Antibody Fv variants against a UPF0058 family protein

The target is a UPF0058 family protein from Natrialbaceae: MREQELINLHALLFEVRASLEREDGVPSSSFEDYDAQPVRPAHIHRRKEAHERAIDLLLNDIVDCVQRRPPPDQTIPT

The starting Fv, numbered sequentially along each chain (H: heavy, L: light, target residues unprefixed), is: VH: QVQLVQSGAEVKKPGASVKVSCKGSGYIFALFKIHWVRQAPGQRLEWIGEIRVLIERTKYNQKFKGRVTLTVDISASTAYMELSSLRSEDTAVYYCARAVKYNGYKFWDIWGQGTLVTVSS VL: DVVMTQSPLSLPVTPGEPASISCRSSQSLLNSNGKTQLNWYLQKPGQSPQLLIYGVSNRASGVPDRFSGSGSGTDFTLKISRVEAEDVGVYYCMQNLPLPLTFGQGTKVEIK

Computed backbone of the complex, before any changes:
């Protein structure tokens, strides 16, 4: 993925986070791993790898919030 | 439901390469990370690497030192692990696993069924 | 690399009796988020591993309450209060903090 496309994706995912916090009442503490590192979408001067690390953390937190229940360790046929 | 289905057993000669596939179903494949591990006979599980599917970002165990390549085909919901320059000690069952985070904890919740790779002359 | 050391490596048990498995890490598994990244997996005969306990003490969905985990820092314990025939297999502890991710040697639990 090109650097600009990666930065755009970072910004999109950050907006998804903002929507979860605003619309669904998700507490900011749900994103503590992302918040523990300094890179934000607006930091266009930071290296591609720094944005990749930030996206990895943000995706983990977003997916956790969207699922909203303990991760399944069971497969239930339907 | 949510499952990872791997390709079938392989028999290879030393020096060859193997490519194992791992197809995810029942979930949005692109949103999750896939890890690869192996288990040689009588040995502990050994981490090979991971891929963040959406951005194709990889990290590898340095033990494999450039012999392993993790890739994905997002449209096919399939991850691949390729191991080159095979040696007899690479004989193992290879697993893929889906990683999740919950409440600040990271773990693997779904594993593939395993793929036996046998390296023999 | 973080070395994960389990004991015992073989654990024959009588059905209905308790079992205890120790896991020690060569460095702390406490993440900067205050959460300890130590997991337990069970590999039943002929199966792939399955998640048993995450984050030291949290049972995965569907895991019976006879399984409990404890510990902190570098010392961790998995307990089975009353072993059943379906509990046989190899138990692994795993650290999920620094790369490479590493596993214990495994503890084979079997009915004697």
């Amino acid at each position: 993925m090109r650097e600009q496309e990666l930065i755009n994706l970072h910004a999109l995912l950050f907006e998804v986070r903002a929507s979860l916090e605003r619309e669904d009442g998700v507490p900011s503490s749900s994103f503590e791993d992302y918040d523990a590192q300094p890179v934000r979408p607006a930091h266009i001067h930071r290296r591609k790898e720094a944005h990749e690390r930030a996206i990895d953390l943000l995706l983990n937190d977003i997916v956790d919030c969207v699922q909203r229940r303990p991760p399944p360790d069971q497969t239930i046929p339907t | 439901q949510v499952q990872l289905v791997q390709s079938g057993a392989e028999v290879k000669k030393p020096g060859a390469s193997v490519k194992v596939s791992c197809k995810g179903s029942g979930y949005i494949f692109a949103l999750f990370k896939i890890h690869w591990v192996r288990q040689a006979p009588g040995q502990r599980l050994e981490w090979i690497g991971e891929i963040r599917v959406l951005i194709e970002r990889t990290k590898y165990n340095q033990k494999f030192k450039g012999r392993v390549t993790l890739t994905v085909d997002i449209s096919a919901s399939t991850a691949y692990m390729e191991l080159s320059s095979l040696r007899s000690e690479d004989t193992a069952v290879y697993y893929c696993a889906r990683a999740v985070k919950y409440n600040g904890y990271k773990f693997w919740d779904i594993w593939g069924q395993g793929t036996l790779v046998t390296v023999s002359s | 690399d973080v070395v994960m050391t389990q004991s015992p490596l073989s654990l024959p048990v009588t059905p209905g009796e308790p079992a205890s498995i120790s896991c020690r890490s060569s460095q702390s598994l406490l993440n900067s988020n205050g959460k300890t990244q130590l997991n337990w997996y069970l590999q039943k005969p002929g199966q792939s591993p399955q998640l048993l306990i995450y984050g030291v003490s949290n049972r995965a969905s569907g895991v019976p309450d006879r399984f409990s985990g404890s510990g902190s820092g570098t010392d961790f314990t998995l307990k089975i209060s009353r072993v059943e025939a379906e509990d046989v297999g190899v138990y692994y502890c795993m650290q999920n903090l620094p790369l490479p991710l590493t596993f214990g040697q495994g503890t084979k639990v079997e009915i004697k």

All structures and changes in binding described here are computed predictions, with no measurement behind them.

Q: What happens when H:Lys101, in CDR-H3, is changed to Glu?

A: Predicted binding is far weaker, so the starting design remains the baseline. The lysine forms salt bridges with target Asp33 and Asp61 and rests against Asn60. The mutant cannot be placed reliably, plausibly because both aspartates repel the glutamate.

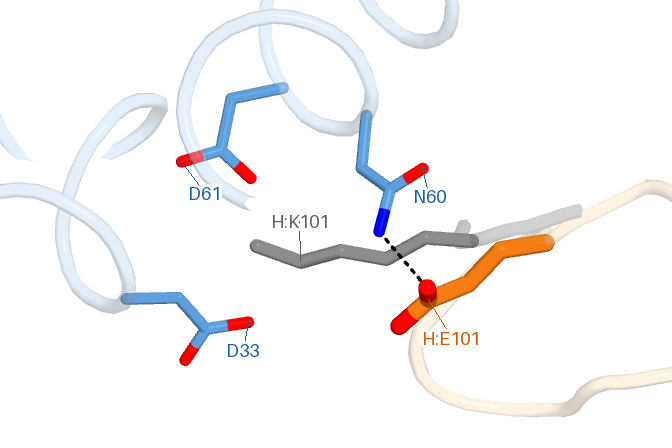
H:Lys101 to Glu near Asp33, Asn60 and Asp61, with the old side chain gray, the new one orange and target residues blue. These views use one predicted model apiece and draw its polar contacts as dashes; some don't hold up in repeat predictions, and the text doesn't count them.

Q: How does H:Arg57 to Glu in CDR-H2 fare alongside L:Ser61 to Asn in CDR-L2?

A: The design is about level with the baseline and is not kept. The arginine lies against Glu52 and Arg53. In a shifted pose, the glutamate still meets Glu52 but brings negative charge close to it and to Asp56, perhaps trading one repulsion for another. Neither residue at L:61 makes a lasting target contact.

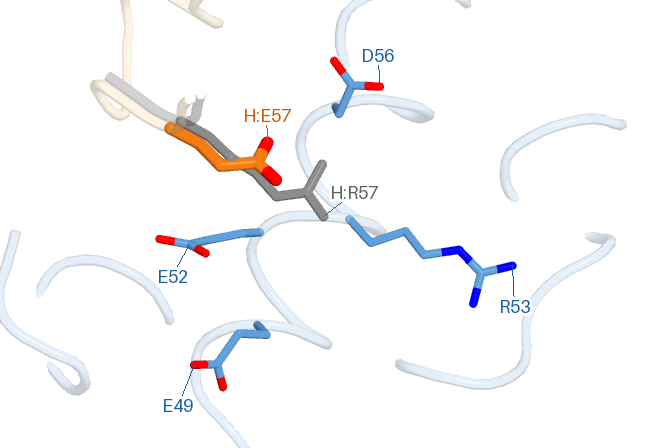
H:Arg57 to Glu beside target Glu49, Glu52, Arg53 and Asp56.

Q: What follows from H:Val100 to Leu in CDR-H3 with L:Ala60 to Phe in CDR-L2?

A: Predicted binding is essentially unchanged, and the baseline stays. Neither original residue engages the target steadily. The longer leucine only grazes Gln67, and the phenylalanine finds no consistent partner.

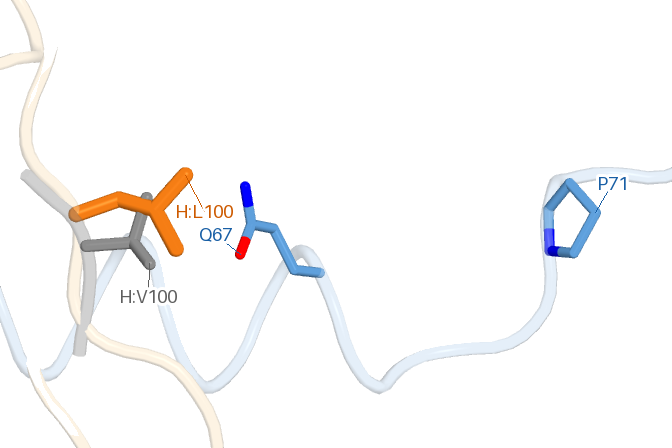
H:Val100 to Leu with target Gln67 and Pro71.

Q: What is the effect of H:Arg52 to Lys in CDR-H2 plus L:Asn33 to Tyr in CDR-L1?

A: The calculation strongly disfavors the pair, and it is dropped. H:Arg52 forms a salt bridge with Asp56, hydrogen bonds to that residue's backbone and to Asn60, and leans on Leu59, whereas L:Asn33 just brushes Glu32 and Asp33. The mutant has no dependable pose. Lysine keeps the charge but lacks arginine's branched hydrogen-bonding group, which may matter, although the tyrosine could also be responsible.

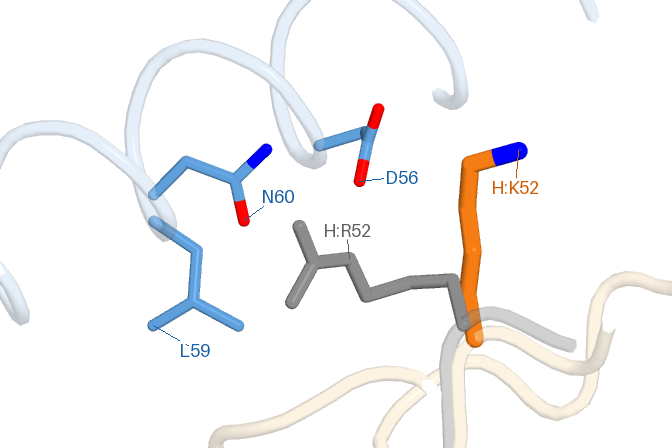
H:Arg52 to Lys with target Asp56, Leu59 and Asn60.

Q: How does the interface respond to H:Ile55 to Phe in CDR-H2?

A: The modelled interface deteriorates sharply, so the isoleucine stays. It nestles against the target's Leu6, Glu52 and Ile55. No convincing pose emerges with phenylalanine, suggesting that a rigid ring fits this site poorly despite being hydrophobic.

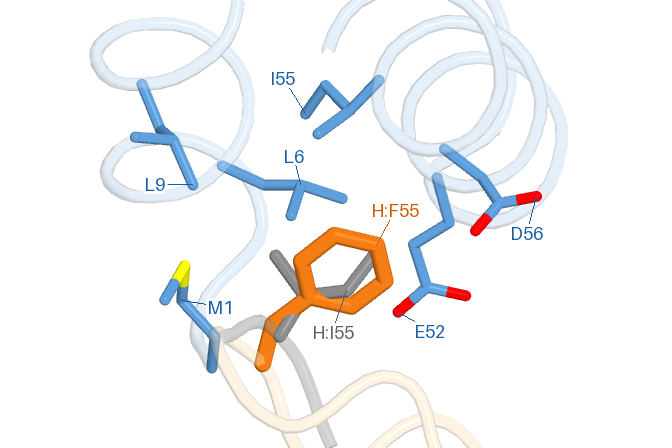
H:Ile55 to Phe among target Leu6, Leu9, Glu52 and Ile55.

Q: What does H:Asp109 to Lys in CDR-H3 do?

A: The calculation has no real preference, and the baseline stands. The pose moves, but neither side chain holds a target contact, which probably explains why reversing the charge matters so little.

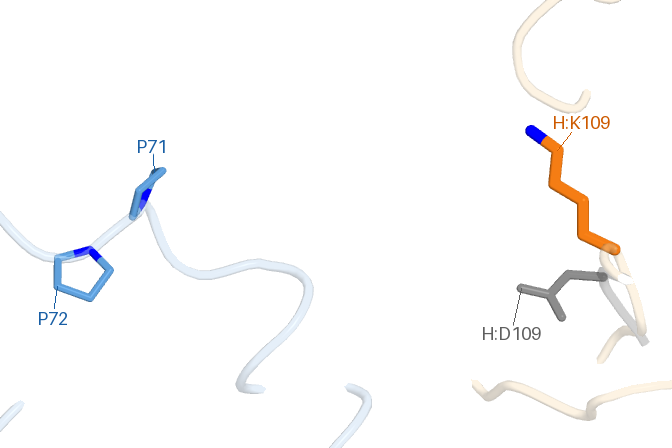
H:Asp109 to Lys with target Pro71 and Pro72.

Q: How do H:Ile55 to Tyr and H:Arg57 to Glu perform together?

A: This design is a much poorer predicted binder and is set aside. It replaces the side chains that meet the target's Leu6, Glu52, Arg53 and Ile55, and its own placement is uncertain. Tyrosine is the likelier cause, since the glutamate is tolerated in an earlier pairing and a ring at H:55 is disfavored even alone.

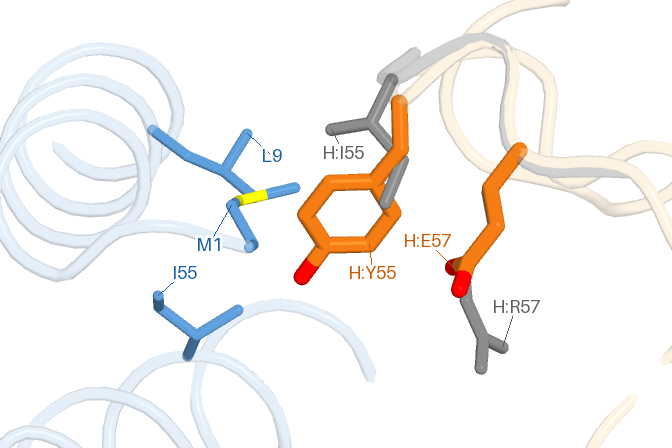
H:Ile55 to Tyr and H:Arg57 to Glu with target Met1, Leu9 and Ile55, the old binder overlaid on the new pose.

Q: What comes of H:Val100 to Trp with H:Lys101 to Asn?

A: The result is inferior by the score, and neither mutation is retained. As the pose shifts, tryptophan settles against Gln67, a contact valine lacks. Asparagine still touches Asn60 but gives up the salt bridges to Asp33 and Asp61. The lost charge probably outweighs the added packing, though the mutations are not tested separately.

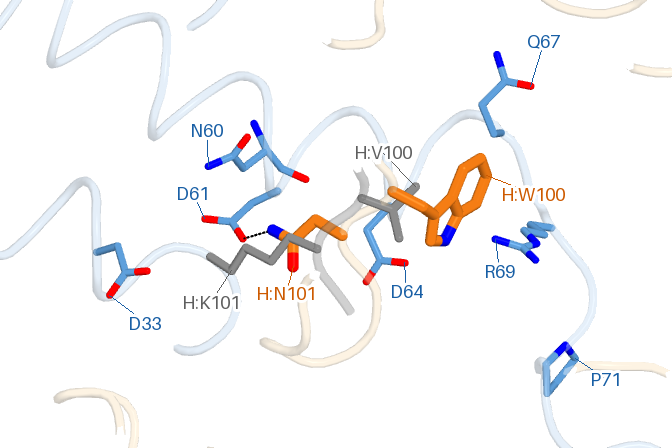
H:Val100 to Trp and H:Lys101 to Asn with target Asp33, Asn60, Asp61 and Gln67.

Q: How does H:Asp109 to Arg compare with the baseline?

A: The two are about equal by the score, so the aspartate remains. Like aspartate and lysine, arginine makes no stable target contact from this position.

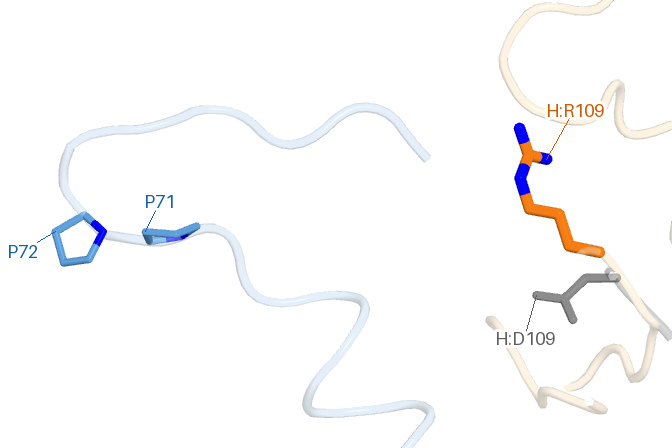
H:Asp109 to Arg with target Pro71 and Pro72.

Q: What happens with H:Arg52 to Glu?

A: Predicted binding is weaker, and the mutation is discarded. The arginine's salt bridge, hydrogen bonds and contact with Leu59 all disappear. In their place a negative charge sits near Asp56, where it is likely repelled.

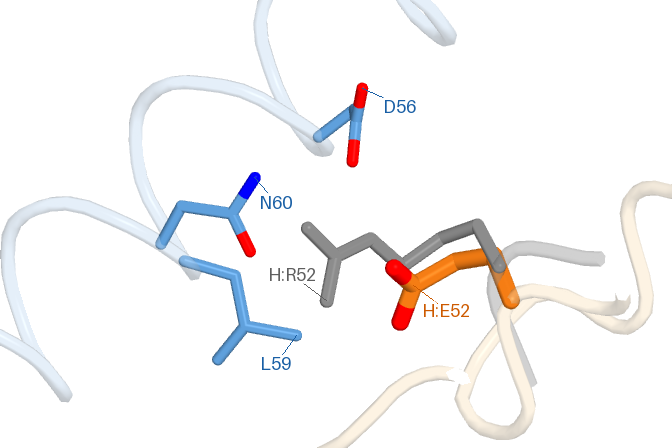
H:Arg52 to Glu beside target Asp56, Leu59 and Asn60.

Q: What about H:Arg52 to Pro?

A: The modelled interface deteriorates, so arginine stays. Proline replaces none of its contacts, and the pose changes: H:Leu54 leaves Leu9 and Leu59, and H:Ile55 loses Leu6 while meeting Asp56. H:Leu31 reaches Val63, but H:Glu56 approaches the like-charged Glu52. Proline's constrained backbone may disturb how the whole loop sits.

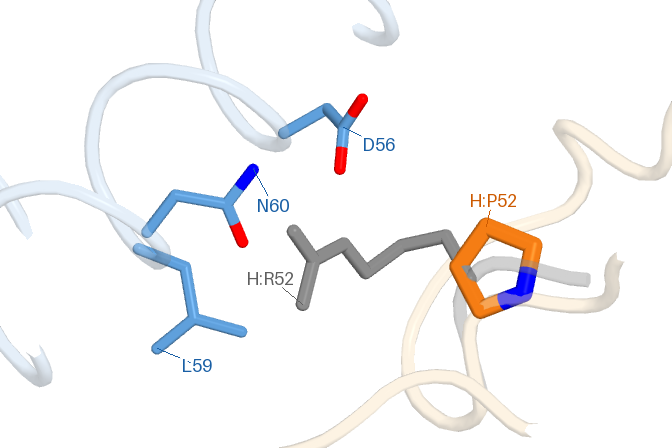
H:Arg52 to Pro with target Asp56, Leu59 and Asn60.

Q: What is the effect of H:Arg57 to Leu?

A: The design is a better predicted binder and becomes the baseline. Leucine keeps the packing against Glu52 and drops the contact with Arg53. An uncharged side chain may suit this mixed patch because arginine sits beside positive Arg53, while glutamate sits beside negative Glu52 and Asp56.

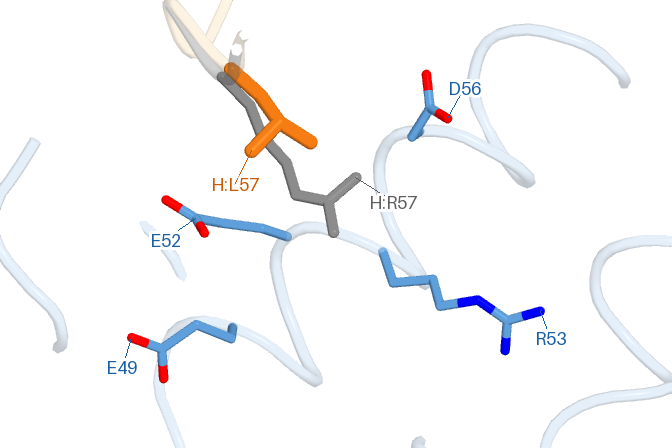
H:Arg57 to Leu with target Glu49, Glu52, Arg53 and Asp56.

Q: With H:Leu57 in place, what follows from H:Phe32 to Arg in CDR-H1 plus H:Arg52 to Lys?

A: Predicted binding is much weaker, and the baseline holds. The mutations remove the ring that covers Val63 and the arginine that grips Asp56 and Asn60, leaving no trustworthy pose. Both designs containing H:Lys52 fare very poorly, but each carries another mutation, so the lysine's share is unknown.

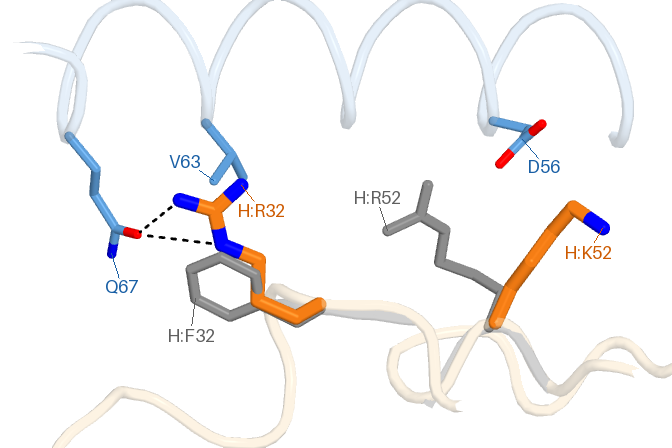
H:Phe32 to Arg and H:Arg52 to Lys with target Asp56, Val63 and Gln67, the old binder overlaid on the new pose.

Q: How do H:Ala99 to Gly and H:Tyr102 to Arg, both in CDR-H3, perform together?

A: The calculation favors the pair, and both join the baseline. Neither residue at H:99 contacts the target steadily. The tyrosine lies against Gln67 and Arg68, whereas the arginine only skims these and Asp64. Elsewhere, H:Phe32 gains contact with Gln67, while Asp64 loses its packing with H:Lys101 and its hydrogen bond to the H:Gly104 backbone. These contacts do not explain the gain, and neither mutation can be credited alone.

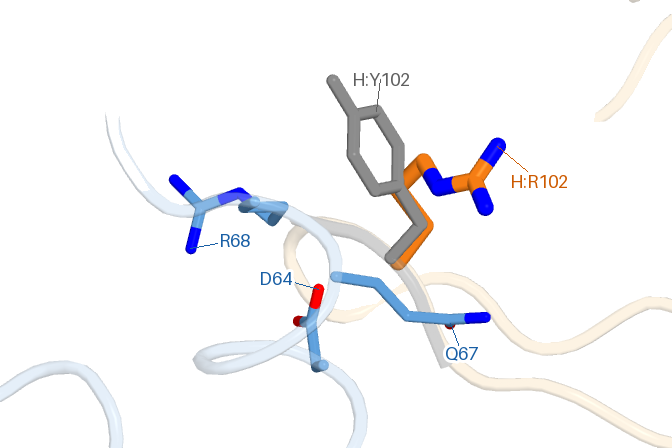
H:Tyr102 to Arg with target Asp64, Gln67 and Arg68.

Q: What does H:Val100 to Thr do on this baseline?

A: The modelled interface improves, and the mutation is kept. Threonine is about the size of valine but carries a hydroxyl, and it hydrogen bonds to Gln67 where valine has no steady contact. H:Lys101 and H:Gly104 regain their contacts with Asp64, although H:Phe32 leaves Gln67 and H:Asn103 loses a hydrogen bond to Arg68. A small polar partner may suit Gln67 better than leucine or tryptophan, though those appear only alongside other mutations.

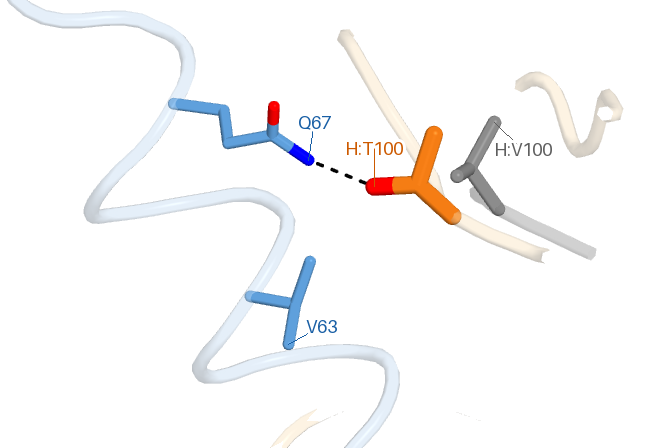
H:Val100 to Thr with target Val63 and Gln67.

The best design overall is a far better predicted binder than the start. It carries H:Arg57 to Leu, H:Ala99 to Gly, H:Val100 to Thr and H:Tyr102 to Arg: VH: QVQLVQSGAEVKKPGASVKVSCKGSGYIFALFKIHWVRQAPGQRLEWIGEIRVLIELTKYNQKFKGRVTLTVDISASTAYMELSSLRSEDTAVYYCARGTKRNGYKFWDIWGQGTLVTVSS VL: DVVMTQSPLSLPVTPGEPASISCRSSQSLLNSNGKTQLNWYLQKPGQSPQLLIYGVSNRASGVPDRFSGSGSGTDFTLKISRVEAEDVGVYYCMQNLPLPLTFGQGTKVEIK

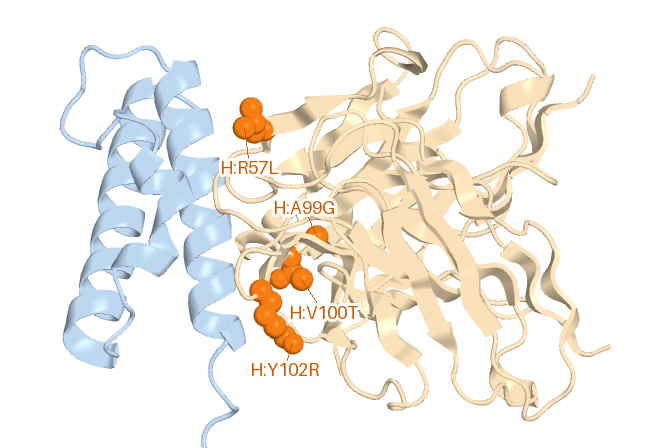
The whole final complex, with the target pale blue, the binder pale orange and side chains that differ from the start as orange spheres.

The predictions favor a binder that meets this target's acidic helical surface with well-placed positive charges, mainly from the heavy chain. H:Arg52 pairs with Asp56, joined by H:Lys33 and H:Lys59, while H:Lys101 bridges Asp33 and Asp61. Hydrophobic side chains surround them: H:Phe32 on Val63, H:Leu54 on Leu9 and Leu59, H:Ile55 on the target's Leu6 and Ile55, and H:Leu57 on Glu52. Hydrogen bonds complete the modelled interface, linking H:Thr100 to Gln67, the backbone of H:Asn103 and H:Gly104 to Asp64, and L:Asn33 to Glu32 and Asp33. H:Gly99 and H:Arg102 are favored as a pair.

The calculations argue against replacing H:Arg52 or H:Lys101 and against an aromatic ring at H:55. They prefer leucine to either charged residue tried at H:57, and show no benefit from reversing the charge at H:109.